# Fitting a minibinder to the strands and charged edges of a YcaO domain protein

This site posed a problem of mixed chemistry. Its strands offered nonpolar and aromatic side chains alongside hydroxyl and backbone groups, while nearby helices carried both negative and positive charges. A binder had to cover the greasy parts without stranding the polar ones.

The target was a YcaO domain-containing protein from Nitrobacteraceae, possibly a single domain of it, and the binder was a 74-residue minibinder. Every structure and binding effect described here came from computation, not experiment.

Target sequence: MHRAKKNVEELEAIGLQRLRMRPGCRGVSCLTLTLDDDGEWSLVPYGLGSSDGDLIRRAALAVSHQMHDEFDLIADT

Starting binder: DYIRYLFKNIAALLEFSDDDEAERYLRNISTSDLKKARSIVESILKSMSKKNSKEYLRYRRMAKMFKHVLEERA

In silico complex, binder last:
Amino acid sequence: MHRAKKNVEELEAIGLQRLRMRPGCRGVSCLTLTLDDDGEWSLVPYGLGSSDGDLIRRAALAVSHQMHDEFDLIADT
Amino acid sequence: DYIRYLFKNIAALLEFSDDDEAERYLRNISTSDLKKARSIVESILKSMSKKNSKEYLRYRRMAKMFKHVLEERA
Repeated sequence: MHRAKKNVEELEAIGLQRLRMRPGCRGVSCLTLTLDDDGEWSLVPYGLGSSDGDLIRRAALAVSHQMHDEFDLIADT
Repeated sequence: DYIRYLFKNIAALLEFSDDDEAERYLRNISTSDLKKARSIVESILKSMSKKNSKEYLRYRRMAKMFKHVLEERA
């Protein structure tokens, strides 16, 4: 299956839009892309303050996993 | 060297992905110190050539968190 190539900012924007549609996540405004030691990217929220952080972090992980089936991170943009 | 110490603490907090601890730490930093820290991380980002590296994205996340806290104070 061919996956669309996206840069960091594009993945963050798509991910934030999807995350905000999930239950309890409408108020999230801040999402960044990170890499692990194996080069796997994920989208991680920040600036949650008094928000339900566990619910939001779980939802962000689910969105990240879903997006791995659709998109590849390109090295440069 | 105080600003270097500040970076080490924030970097450690971000490594563990504990947004609550990192945010609490940032809220206890003066606006002046936070602006200095942001200036330093922006300089580091400008000097880096590999924009998709783990380290670049870690500093980029730090910069975004600093900006977020500063905007909340404004």

At the outset, the binder's helix 4 lay across the target's strands, reaching from L35 past T32 to Y46. A script chose the substitutions, applying each set to the best design so far, here called the working design.

## Helix 2 and the charged edges

The first design changed D to Y at position 19, in binder helix 2, and was predicted to bind worse than the starting design. D19 had only grazed the target's P45 and R57, whereas the tyrosine rested on V44. Meanwhile, the binder's R61 lost its contacts with V44 and its hydrogen bond to T32, shifting toward the target's L33 and T34. The bulky ring may have crowded it out.

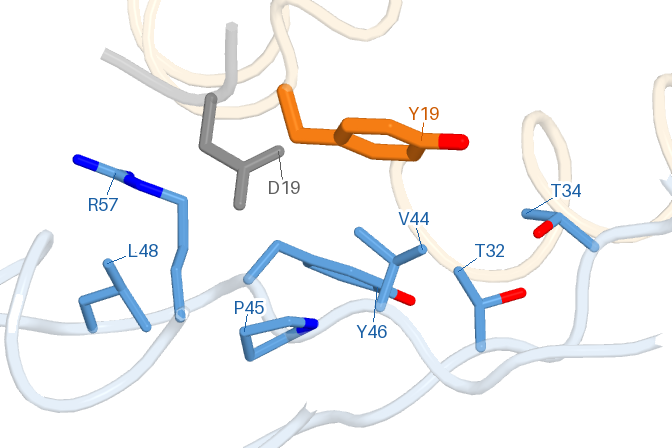
D to Y at binder position 19 near target V44, P45 and R57, with the old side chain gray, the new one orange and target residues blue. Dashes in these pictures mark polar contacts in a single prediction; the discussion ignores those that don't recur across predictions.

With D to E at position 20 and R to M at position 60 introduced, predicted affinity fell sharply. In helix 2, D20 had lightly brushed the target's R57; in helix 4, R60 had formed salt bridges with the target's E9 and E12. The variant could not be placed reliably on the target. Losing the positive charge was a plausible cause, although the paired changes could not be separated.

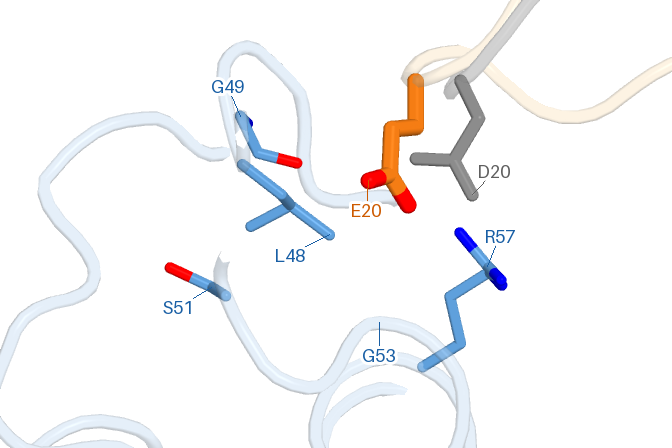
D to E at binder position 20, overlaid on the earlier design's pose, near target L48, G49 and R57.

## The loop before helix 4 and the central strands

Changing N to L at position 52, in a binder loop, produced a gain in predicted binding. The asparagine had hydrogen-bonded to the backbone of the target's I74 and leaned on A75. Leucine gave up that bond and nestled against L73 and A75, suggesting that nonpolar packing was worth more here than a hydrogen bond that water could also supply. This became the working design.

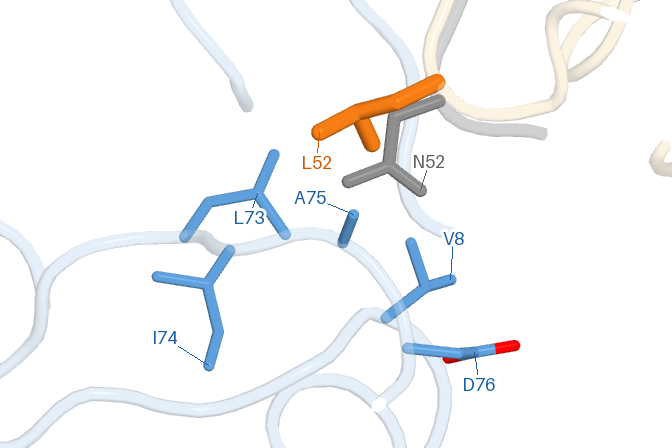
N to L at binder position 52 beside target L73, I74 and A75.

The next design combined D to A at position 19 with R to T at position 61, in helix 4, and the computed outcome was an improvement. Where D19 had skimmed the target's V44 and P45, alanine sat against Y46. Threonine kept R61's hydrogen bond and packing with the target's T32, but gave up its reach to V44 and P45.

Nearby, the binder's D18 gained a salt bridge to the target's R57, while D20 lost its own and settled against L48. Smaller side chains may have let helix 2 seat more comfortably, though neither substitution could claim the credit alone. Both were carried forward.

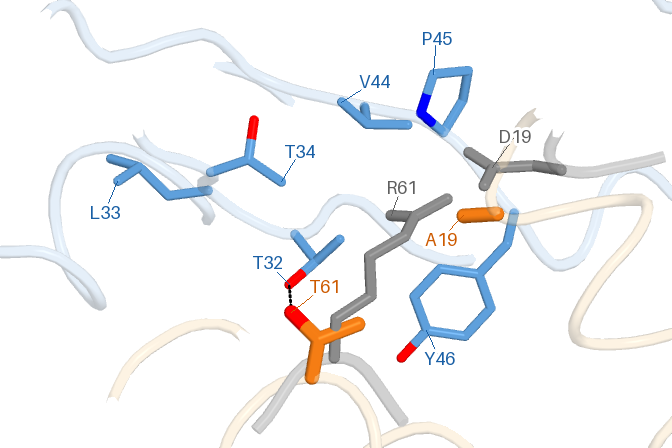
R to T at binder position 61 and D to A at position 19, with target T32, V44, P45 and Y46.

Then came K to R at position 51, in the loop before helix 4. It did not change predicted binding. Neither side chain held a lasting contact with the target, and the charge was the same, so the working design kept its lysine.

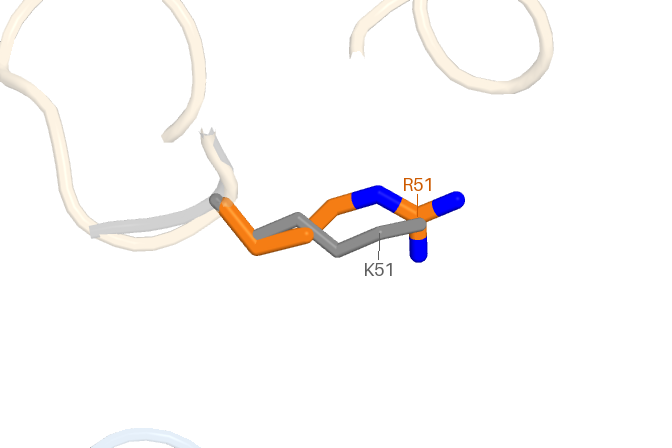
K to R at binder position 51, with no target residue close enough to draw.

## The surface around C30 and Y46

Modelling H to F at position 68, in helix 4, placed it level with the working design. Histidine had touched the target's C30 and Y46, and phenylalanine extended that footprint to S29 and G47. The binder's D20 also regained its salt bridge to the target's R57. The extra contacts brought no net benefit, and the design was set aside.

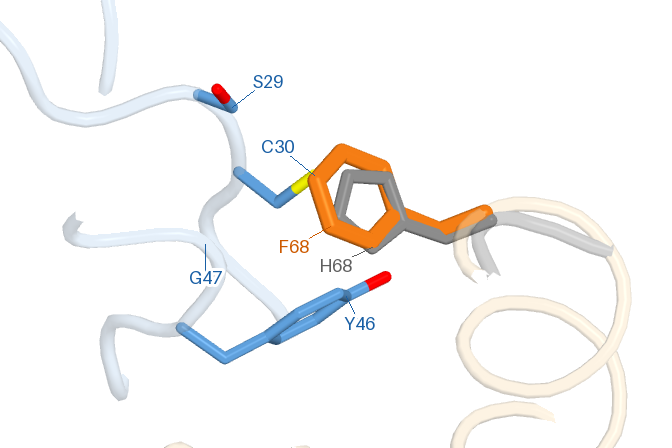
H to F at binder position 68 against target S29, C30, Y46 and G47.

A design pairing Y to G at position 2, in helix 1, with H to F at position 68 was predicted to bind better than the working design. F68 again covered the target's S29, C30, Y46 and G47, and D20 again paired with R57. The binder's A19 moved from Y46 to V44, while D20 picked up Y46.

Since F68 alone had been neutral, the gain seemed to depend on G2, alone or in combination. Position 2 had no steady target contact before or after, leaving the mechanism unclear. Both substitutions entered the working design.

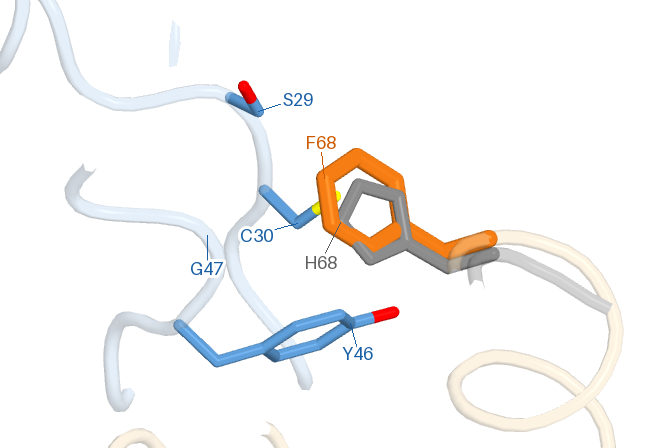
H to F at binder position 68 in the paired design, with target S29, C30, Y46 and G47.

## Positions beside the contact face

With E to D at position 21 and A to K at position 22, both in helix 2, modelled affinity dropped steeply. Neither position engaged the target in either form. However, the binder's D18 lost its salt bridge to the target's R57, and A19 left V44. The pair may have disturbed how helix 2 presented these neighbors.

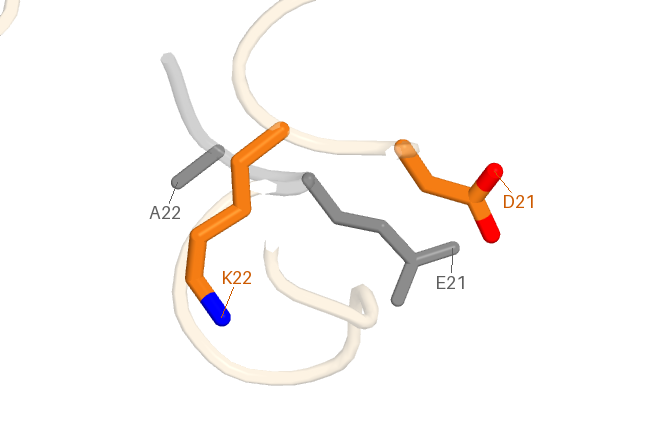
E to D at binder position 21 and A to K at position 22, with no target residue within drawing range.

Introducing Y to T at position 5, in helix 1, and R to D at position 58, in helix 4, produced a loss in predicted binding. Old and new residues alike lacked stable contact with the target. Yet the binder's K54 lost its salt bridge to the target's D37, and the binder's E15 ended up near that same acid, where the like charges would be expected to repel.

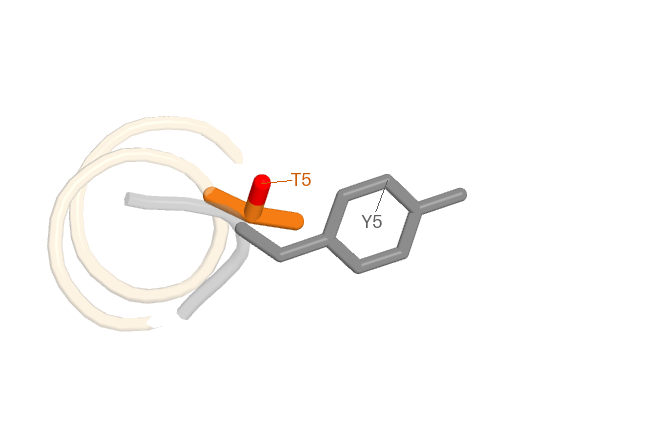
Y to T at binder position 5, with the old binder overlaid on the new pose and no target residue near enough to show.

## Helix 4 and its surroundings

Another design changed M to V at position 65, and the predicted outcome was a decline. Both residues lay against the target's Y46, but the binder's D18 lost its hold on R57 and A19 shifted from V44 to Y46. Valine is shorter, branches close to the backbone and suits helices less well, so it probably made a poorer cushion for the ring.

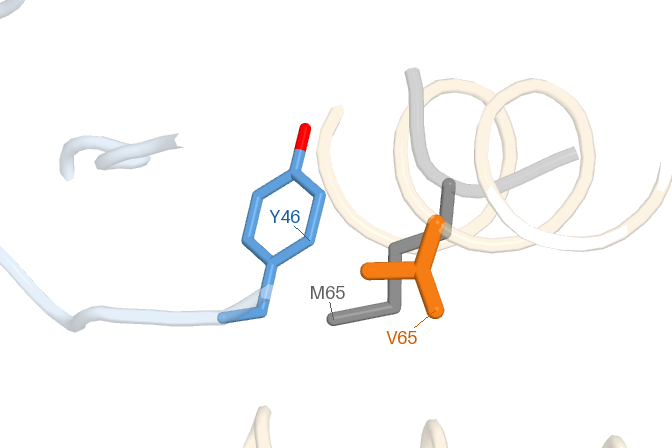
M to V at binder position 65 beside target Y46.

Next was R to Q at position 60, which hurt predicted binding. Arginine had lain along the target's V8 while forming salt bridges with E9 and E12. Neutral glutamine lost those bridges and only grazed V8, and the binder's L57 also slipped off V8. This isolated change argued for a long, positive side chain here.

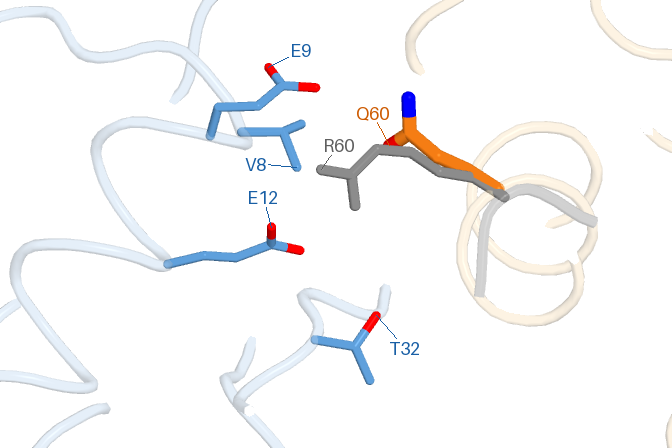
R to Q at binder position 60 near target V8, E9 and E12.

Modelling K to P at position 64 with F to L at position 68 placed the design far below the working design. K64 had made a salt bridge to the target's E12 and a hydrogen bond to the L31 backbone; proline made neither and merely brushed Y46. Leucine retained only Y46 from the phenylalanine's footprint. Proline also tends to break helices, though its share of the loss was not isolated.

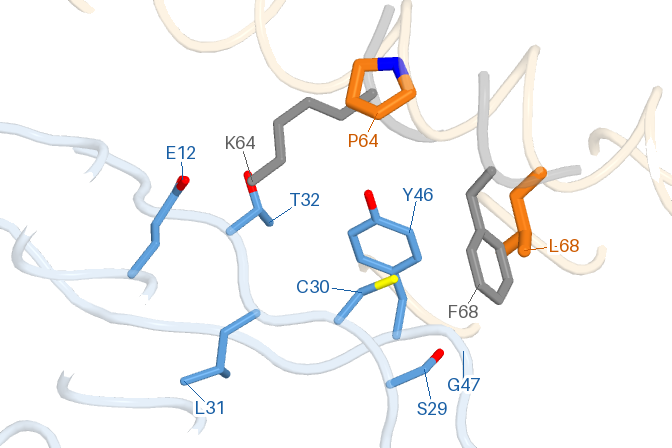
K to P at binder position 64 and F to L at position 68, with target E12, C30, L31 and Y46.

Tried alone, R to D at position 58 was predicted to bind far worse than the working design. The position still had no steady target contact, but again the K54 salt bridge to the target's D37 broke and the binder's E15 approached D37. Reversing the charge may have upset the electrostatics near this acidic loop. The contacts did not explain why the loss had been milder with T5 present.

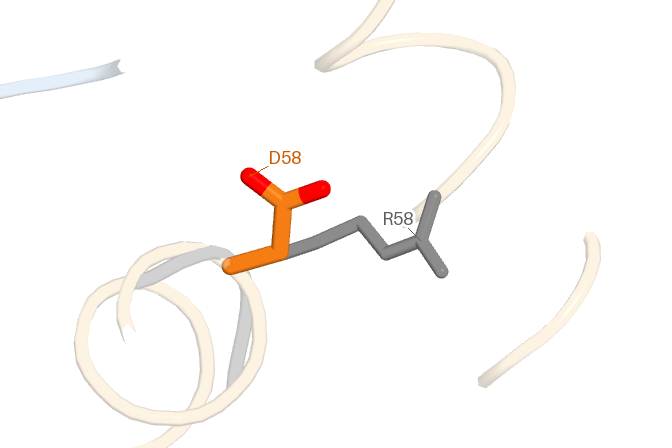
R to D at binder position 58, with no target residue close enough to draw.

With D to S at position 1, at the binder's N-terminus, and M to I at position 62, in helix 4, computed affinity fell. Neither position held on to the target before or after. The binder's R60 lost its packing against the target's V8, but the contacts offered little further explanation.

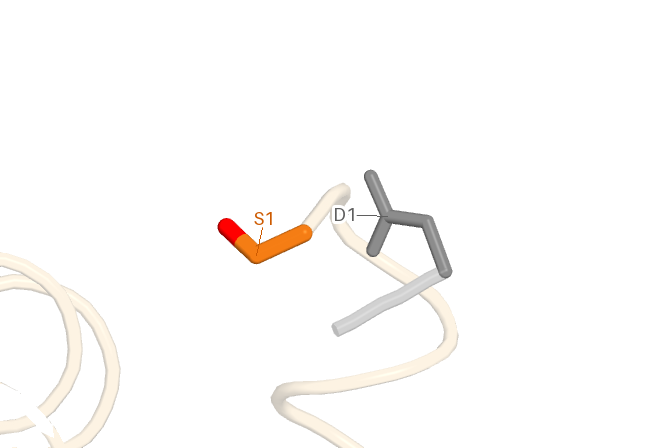
D to S at binder position 1, with the old binder overlaid on the new pose and no target residue within drawing range.

Introducing R to E at position 60 and T to Q at position 61 produced a large loss in predicted binding. Glutamate replaced arginine's salt bridges and V8 packing with a negative charge beside the target's E9. Glutamine preserved the T32 contacts and added a hydrogen bond to the target's L33 backbone. Charge reversal was the likelier culprit, consistent with the other replacements of R60.

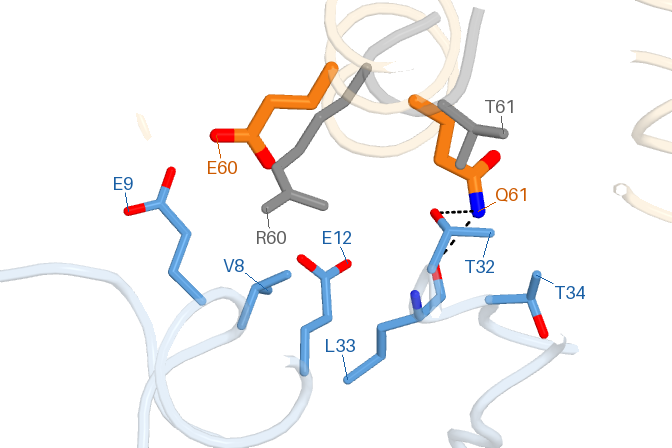
R to E at binder position 60 and T to Q at position 61, with target E9, E12, T32 and L33.

## The rim near G47 and the periphery

A further design changed E to Q at position 23, in helix 2, and S to A at position 53, in a loop. The modelled outcome was a decline. Q23 stayed against the target's Y46 but lost E23's hydrogen bond to the G47 backbone, while position 53 only skimmed L35 in either form. The binder's D20 turned to the G47 and L48 backbone and gave up its salt bridge to R57, apparently a poor trade.

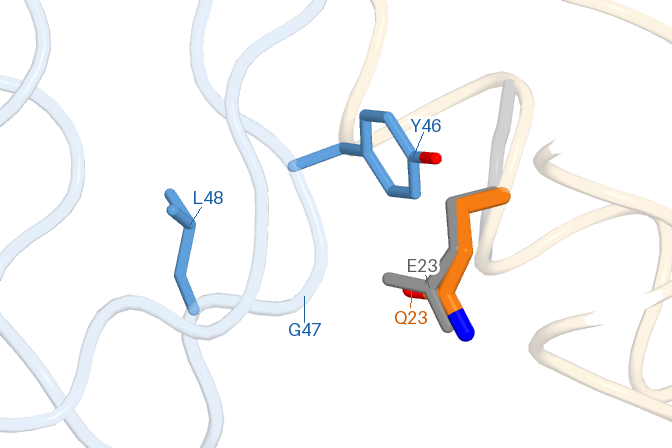
E to Q at binder position 23 near target Y46, G47 and L48.

Then came N to Y at position 9, in helix 1, with I to V at position 29, in a loop. The pair hurt predicted binding. Neither position had a persistent target contact before or after, yet the binder's D18 let go of the target's R57, D20 left Y46, and E15 moved near D37. An indirect shift in the binder's seating was possible.

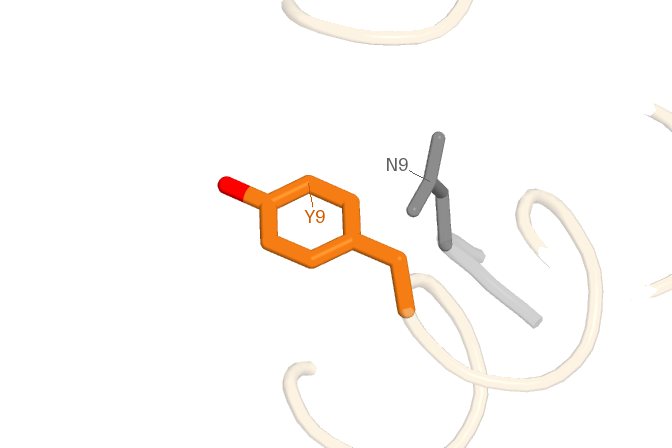
N to Y at binder position 9, with no target residue near enough to show.

## The whole interface

The best design overall carried Y to G at position 2, D to A at position 19, N to L at position 52, R to T at position 61 and H to F at position 68. It was predicted to bind far better than the starting design, with a confidently modelled interface.

Final binder: DGIRYLFKNIAALLEFSDADEAERYLRNISTSDLKKARSIVESILKSMSKKLSKEYLRYRTMAKMFKFVLEERA

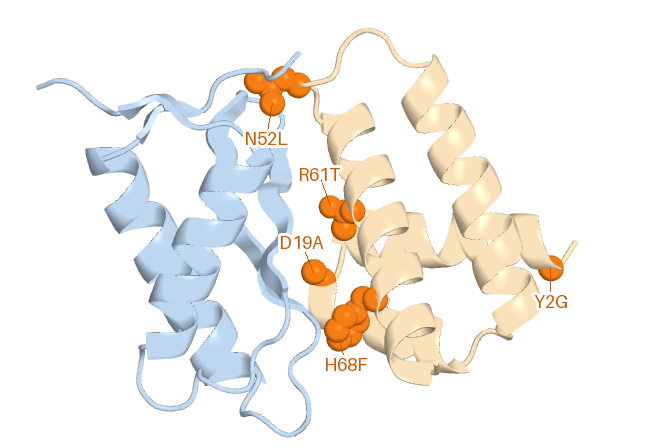
The final complex, with the target pale blue, the binder pale orange and side chains that differ from the start as orange spheres.

## What this target wants

The predictions favored nonpolar coverage of the target's greasy patches: binder L52 against L73, I74 and A75, L57 against V8 and L35, and M65 against Y46. A ring suited position 68, although phenylalanine alone was no better than histidine and advanced only alongside G2. Compact A19 and T61 were favored as a pair, facing the target's V44 and T32.

Around that core, the models favored complementary charges. Binder R60 met the target's E9 and E12, K64 met E12, and K54 met D37. On helix 2, the acids D18 and D20 faced the target's R57, while E23 reached the G47 backbone.

The predictions argued against removing the positive charge at 60, placing an acid at 58, or using tyrosine at 19 or valine at 65. Proline at 64 was also suspect. Even positions that made no steady contact with the target called for care, since changing them often came with lost salt bridges elsewhere.